Designing a minibinder against a cyanobacterial FeoA-like protein

Target, a ferrous iron transporter FeoA-like domain-containing protein from Cyanophyceae: MQGASLKLLRSHERGVITRMKPLHETTAQKLKALGLTLGRSITVEQRFPRFIVRLGSDRHALDEAMINAIYVRIVEH

Starting binder, 83 residues: SVRRILRRLERQFREVAREFYEKVRRGEARGDPGFLRSVISFLSRAIRVLRYLHAISEGREQERVLALFKKMSRIADRAEALQ

Computed backbone of the complex, before any changes:
């Protein structure tokens, strides 16, 4: 499994961003502004009511366009 | 085929979910770690298959895969919390 959509990570699962495919420039700019870039390690903290990821000590709620744009290699336990 | 595998996983999940909720309703789940491990093991394997199916499917089938993933994830989270 070389890269799963971020949509299919469980809560508390961690992944390294391997690919990003934003459909719009505004989404690309949001991803960059939040530090969501290739090679970054992220953890899904919560899927509902908002999709929240953790990058180091920072937490960010992602919108649907951002979630759809991110693919990760899941880091297994 | 994606559809055939998905239907099989949906059937298997319905059976596992029914058994899990019955154990929870009876208050018997927390005291049965072997059962909880078996549920978590099945769901973990099934979720890996769903990630693959999602990657190779589109449209309505892909939406159906995501829906099943969400259901499986909720039960897996609950089972882990009961351990």

The site comprises target loop residues M1, A4, S5, K7, L8, L9, R10 and R47, with E13 and I74 on strands. The binder meets it with I47, R48, R51 and H54 from helix 2, and L66, F69, D77 and E80 from helix 3. All structures and binding outcomes here are predicted; none is measured. Each variant makes substitutions in the template, the best design so far, and is compared with it.

What happens when the starting binder receives R51N and L66Q?

Result: Predicted affinity falls sharply, and no reliable pose emerges. In the template, binder R51 lies against target A4, L8 and I74, hydrogen-bonds to the L8 backbone and forms a salt bridge with E13. Binder L66 rests on target K7 and L8. Asparagine is short and uncharged, and glutamine is more polar than leucine, so either could be responsible.

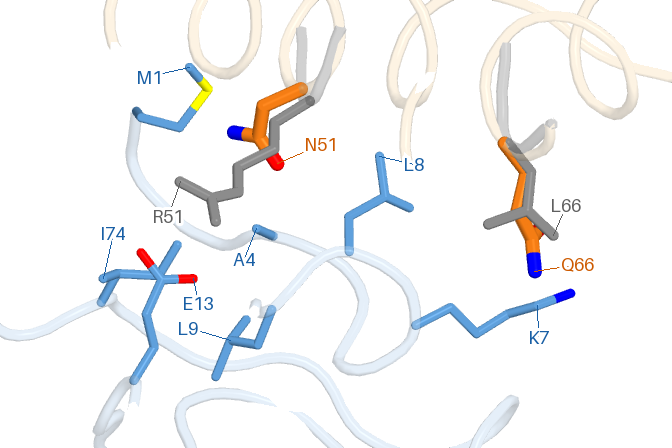
R51N and L66Q laid onto the template's pose near target A4, K7, L8, E13 and I74, with old side chains gray, new ones orange and target residues blue. In every panel, a dashed line is a polar contact in that particular model; some don't hold up in repeat predictions, and the text doesn't count them.

How does the binder fare with R51Q, Y52E and F69Y?

Result: It ranks far lower, with no dependable pose. Binder F69 sits against target L8, L9, R10 and R47, where tyrosine would have to fit an extra hydroxyl. Glutamine at 51 cannot make the salt bridge, while binder Y52 has no lasting target contact. The separate effects cannot be untangled.

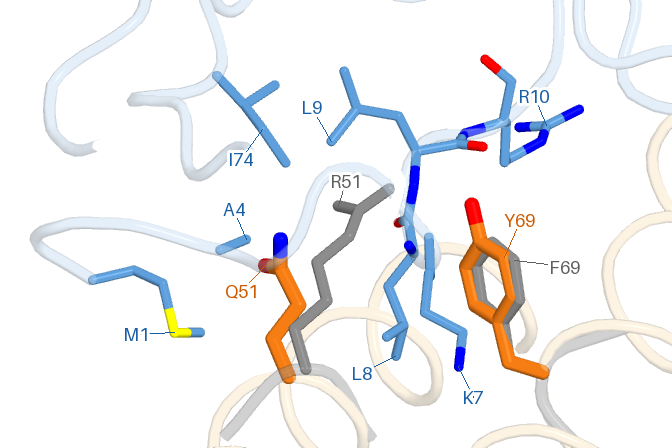
R51Q and F69Y laid onto the template's pose near target A4, L8, L9, R10 and I74.

What does L66H do on its own?

Result: Predicted affinity rises, and this variant becomes the template. Histidine keeps the contact with target K7 but gives up the one with L8. A polar ring may suit the lysine's neighborhood better than leucine does, though the contacts alone do not explain the gain.

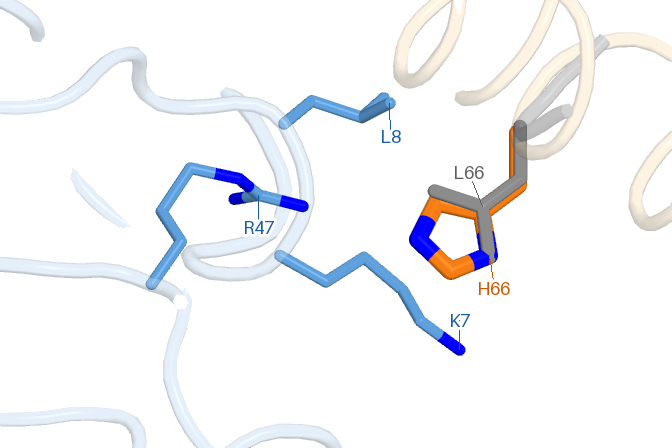
L66H beside target K7, L8 and R47.

What follows from combining E10R, H54D and H66Y?

Result: The variant ranks higher, and all three substitutions are carried forward. Binder Y66 still lies on target K7 and adds a hydrogen bond to target R47. Binder D54 touches target L8 as histidine did, and position 10, in binder helix 1, has no steady target contact before or after. The hydrogen bond is a plausible contributor, but no single substitution can be credited.

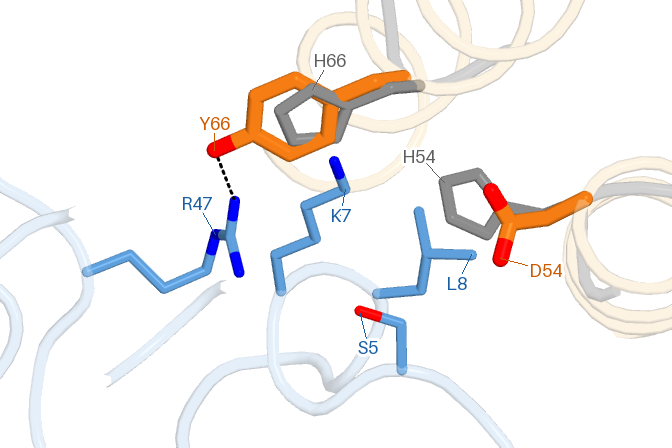
H66Y and H54D with target S5, K7, L8 and R47.

What is the effect of E58S, in a binder loop?

Result: It is predicted to be harmless, with the ranking about the same, and the template stays. Neither glutamate nor serine makes a lasting contact with the target, so this charge appears to matter little.

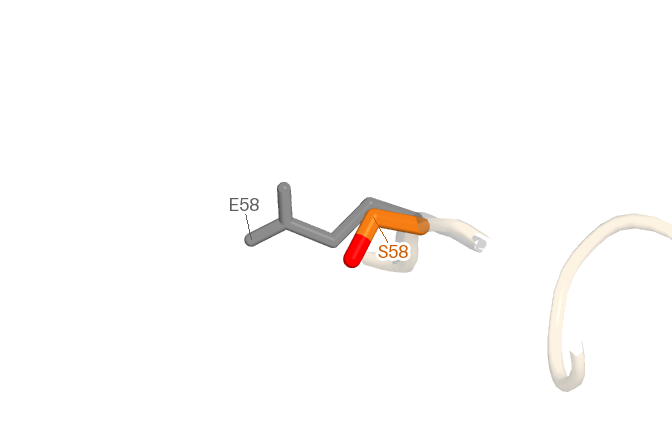
E58S, with no target residue close enough to be drawn.

How does F69W compare with the template?

Result: It ranks lower. Tryptophan keeps the contacts with target L8, L9, R10 and R47 and adds a hydrogen bond to the L8 backbone. Elsewhere, binder Y66 gains contact with target L8, while binder I47 loses target R10. The larger ring may disturb the surrounding fit by more than its hydrogen bond repays.

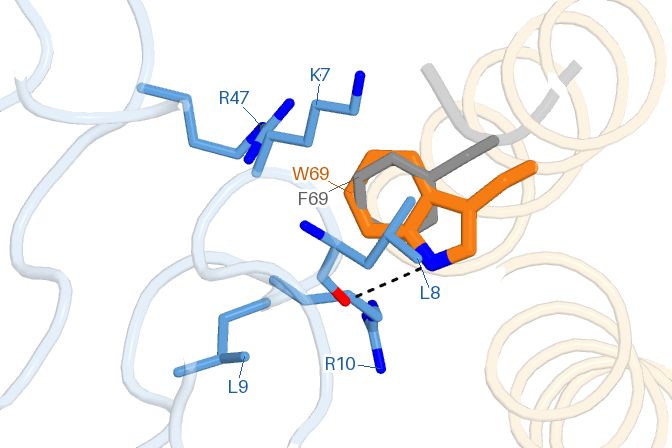
F69W among target K7, L8, L9, R10 and R47.

What do I47M, R51E and E80R do together?

Result: Predicted affinity drops steeply, and the binder has no trustworthy pose. In the template, binder R51 pairs with target E13 and binder E80 with target R10. Reversing these charges would set like against like in both places, a likely source of harm. Any effect of methionine replacing binder I47, which leans on target R10, is hidden.

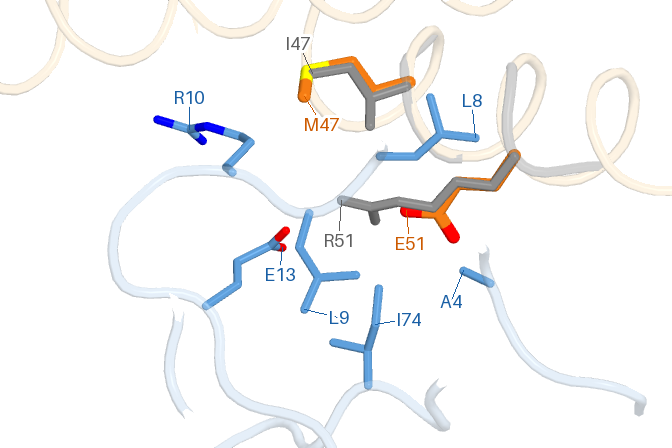
R51E and I47M laid onto the template's pose near target L8, R10, E13 and I74.

Where does a variant with D54F, E58S and M72A rank?

Result: Below the template. Binder F54 touches target S5 as well as L8, and binder Y66 also reaches L8, but binder R51 loses target A4 and binder F69 loses target R10. Positions 58 and 72 have no steady target contact. The bulky ring may be displacing its neighbors, although M72A could also act through the binder's own packing.

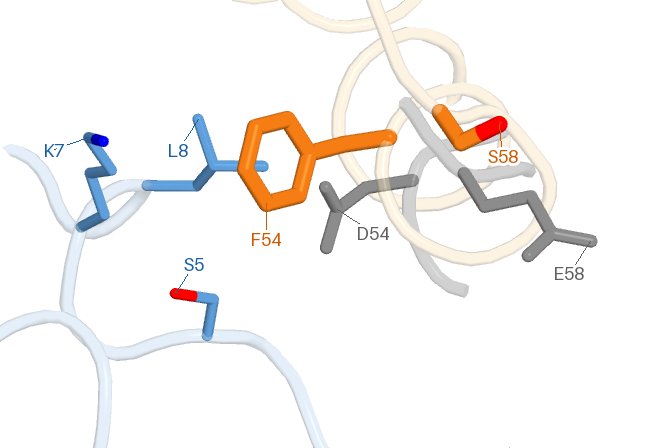
D54F and E58S, shown with target S5, K7 and L8.

What comes of pairing I47V with F69V?

Result: The pair is predicted to be very harmful. Binder V47 still meets target R10, but V69 retains only L8, losing L9, R10 and R47. Binder R51 also loses target A4, and binder D77 loses its salt bridge with target R10. New contacts from binder S44, R74 and D77, to target R10, F48 and S11 respectively, do not compensate. Losing the ring at 69 is the likelier cause, though it is not isolated.

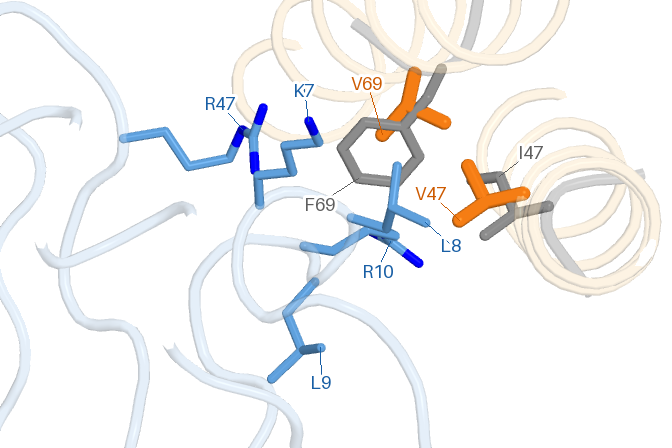
F69V and I47V near target L8, L9, R10 and R47.

What happens with Y66K alone?

Result: Predicted affinity falls a long way, leaving no reliable pose. Tyrosine lies on target K7 and hydrogen-bonds to target R47. Lysine would bring a positive charge to these positive residues, so repulsion is a reasonable explanation, perhaps compounded by the loss of the ring.

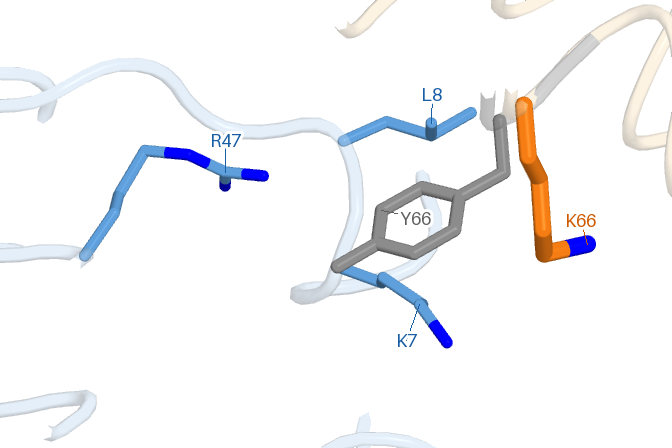
Y66K beside target K7, L8 and R47.

How does the binder respond to E58S with S73D?

Result: Predicted affinity rises, and both substitutions enter the template. Binder S73 only grazes target R10 and R47, whereas aspartate forms salt bridges with them. Position 58 remains out of contact. Since E58S alone made no real difference to the same template, the gain most likely comes from placing an acid beside these arginines.

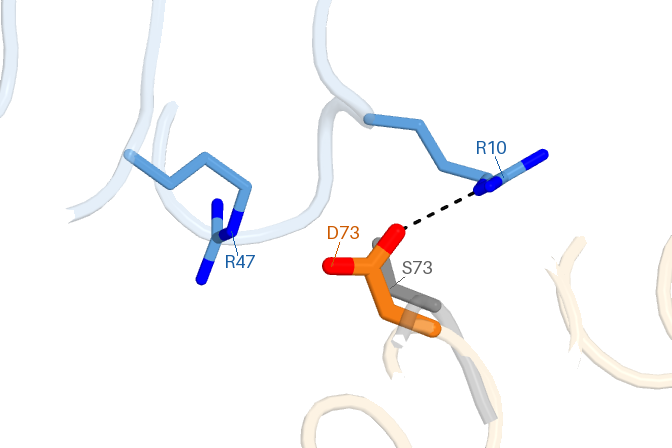
S73D with target R10 and R47.

What does D54A do to this template?

Result: The variant ranks far lower. Aspartate rests against target L8, which alanine scarcely reaches, and binder Y66 picks up an L8 contact without making up the loss. Position 54 may need more than a methyl group. Its negative charge could also suit this basic site, but D54 shows no salt bridge, and the contacts explain the size of the drop only in part.

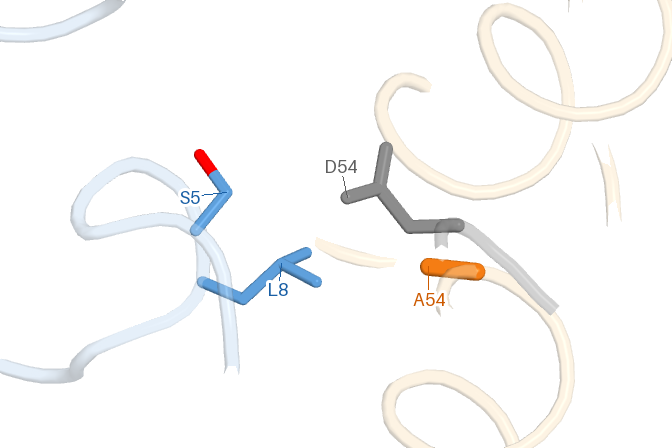
D54A near target S5 and L8.

What is the outcome of F69D?

Result: It is predicted to be severely harmful, with no dependable pose. Although target R10 and R47 are close, phenylalanine also covers target L8 and L9. A small, charged aspartate would lose that hydrophobic packing and be costly to bury, which suggests that nearby arginines are not reason enough for an acid.

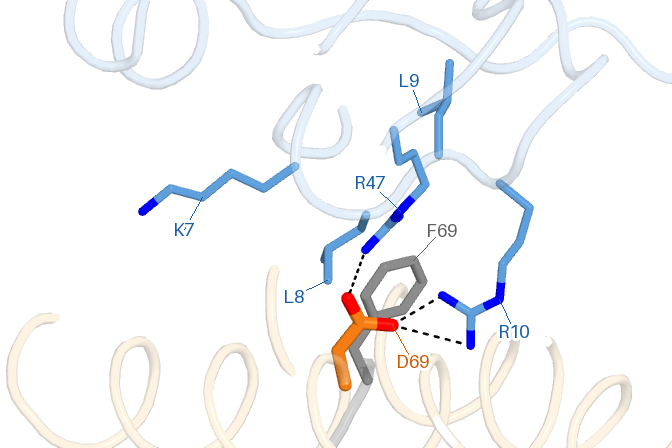
F69D among target K7, L8, L9, R10 and R47.

How does R51I fare?

Result: Predicted affinity falls heavily. Isoleucine still touches target L8, but the contacts with A4 and I74, the backbone hydrogen bond and the E13 salt bridge all disappear. Binder F69 also loses target L9. Hydrophobic contact alone apparently cannot replace arginine's reach and charged tip.

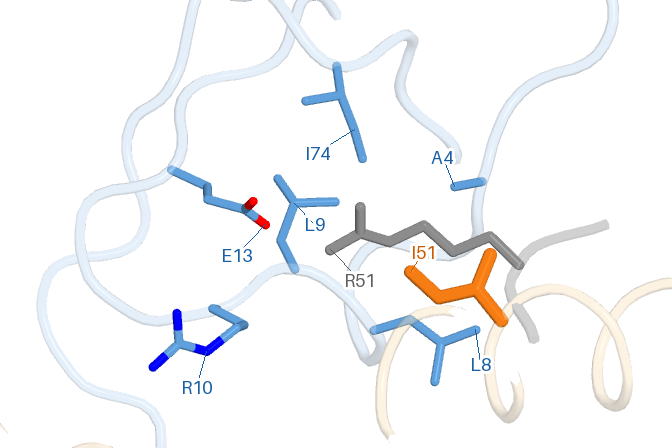
R51I with target A4, L8, L9, E13 and I74.

What do I47L, R51Y and F69R produce together?

Result: A much lower ranking, and no credible pose. Tyrosine at 51 lacks the charge to pair with target E13, and arginine at 69 would put a positive group beside target R10 and R47. Either could be enough, so little can be said about leucine replacing binder I47 against target R10.

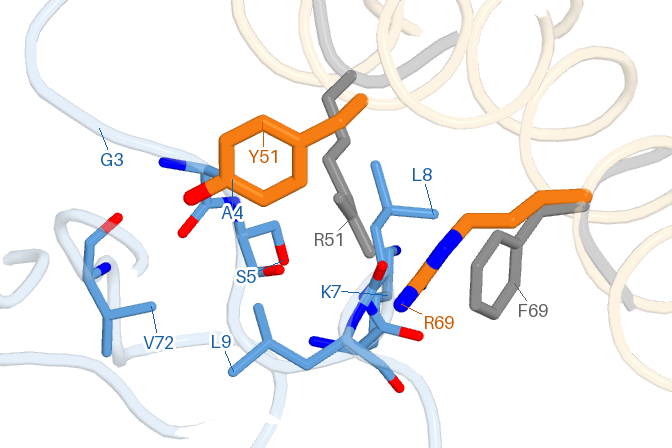
R51Y and F69R laid onto the template's pose near target A4, S5, K7, L8 and L9.

What does R51L do by itself?

Result: It ranks far below the template, and no pose is reliably predicted. Leucine might suit target A4, L8 and I74, but it cannot supply the hydrogen bond to the L8 backbone or the salt bridge with E13. Together with R51I, this points to a need for arginine's length and polar end.

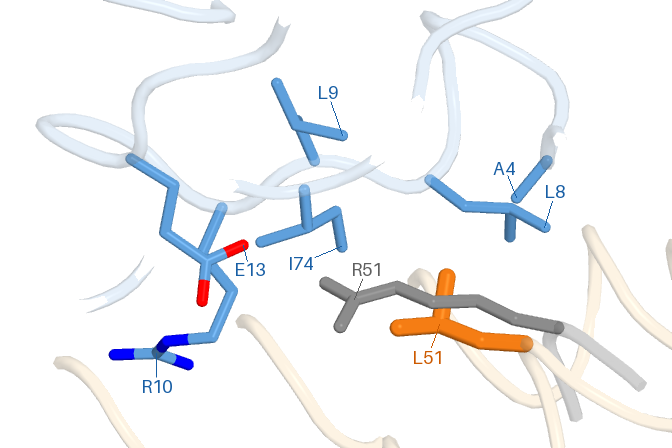
R51L near target A4, L8, L9, E13 and I74.

What is the effect of Y66D with F69Q?

Result: Predicted affinity plunges, with no trustworthy pose. In this template, binder Y66 lies on target K7, and binder F69 on target L8, L9, R10 and R47. Both rings give way to smaller polar side chains, probably stripping away much of the packing. Because F69Q comes with it, the effect of an acid at 66 remains unknown.

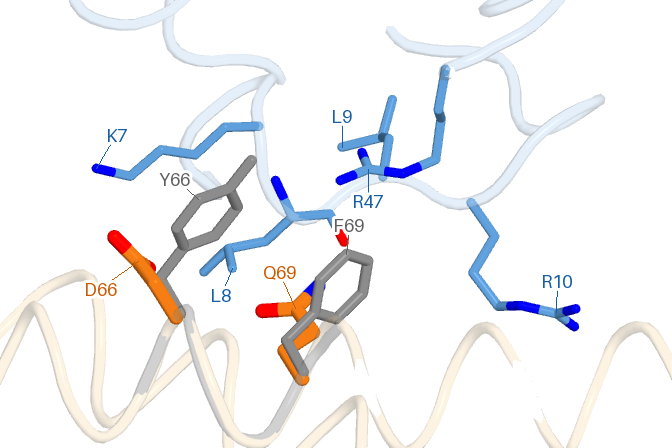
F69Q and Y66D laid onto the template's pose near target K7, L8, L9, R10 and R47.

The best design overall is the template formed by adding E58S and S73D. Relative to the start it carries E10R, H54D, E58S, L66Y and S73D; it ranks far higher, and its interface is predicted with confidence.

Final binder: SVRRILRRLRRQFREVAREFYEKVRRGEARGDPGFLRSVISFLSRAIRVLRYLDAISSGREQERVYALFKKMDRIADRAEALQ

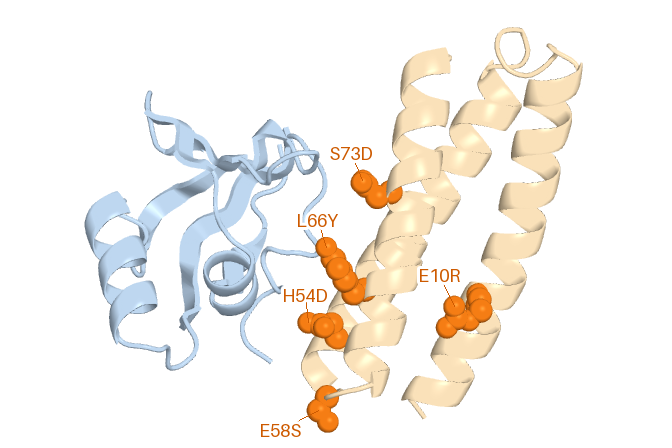
The final complex, with the target pale blue, the binder pale orange and side chains that differ from the start as orange spheres.

For this target, the predictions favor a binder that surrounds target L8 and offers acids to the nearby arginines. Binder positions 51 and 69 appear to carry the core. Position 51 wants arginine, which spans target A4, L8 and I74 while bonding to the L8 backbone and E13. Position 69 wants phenylalanine against target L8, L9, R10 and R47; even tryptophan ranks lower.

Around that core, the predictions favor aspartate at binder 73, paired with target R10 and R47. Binder D77, E80 and I47 also meet target R10, though none is tested alone. Binder 66 does well with a polar ring, histidine or tyrosine, against target K7; the tyrosine's hydrogen bond to R47 does not persist in the final design. At binder 54, aspartate against target L8 is preferred to alanine and possibly to phenylalanine.

The predictions argue against replacing binder R51, shrinking or charging position 69, trimming position 54 to alanine, and placing positive charge near target K7, R10 and R47.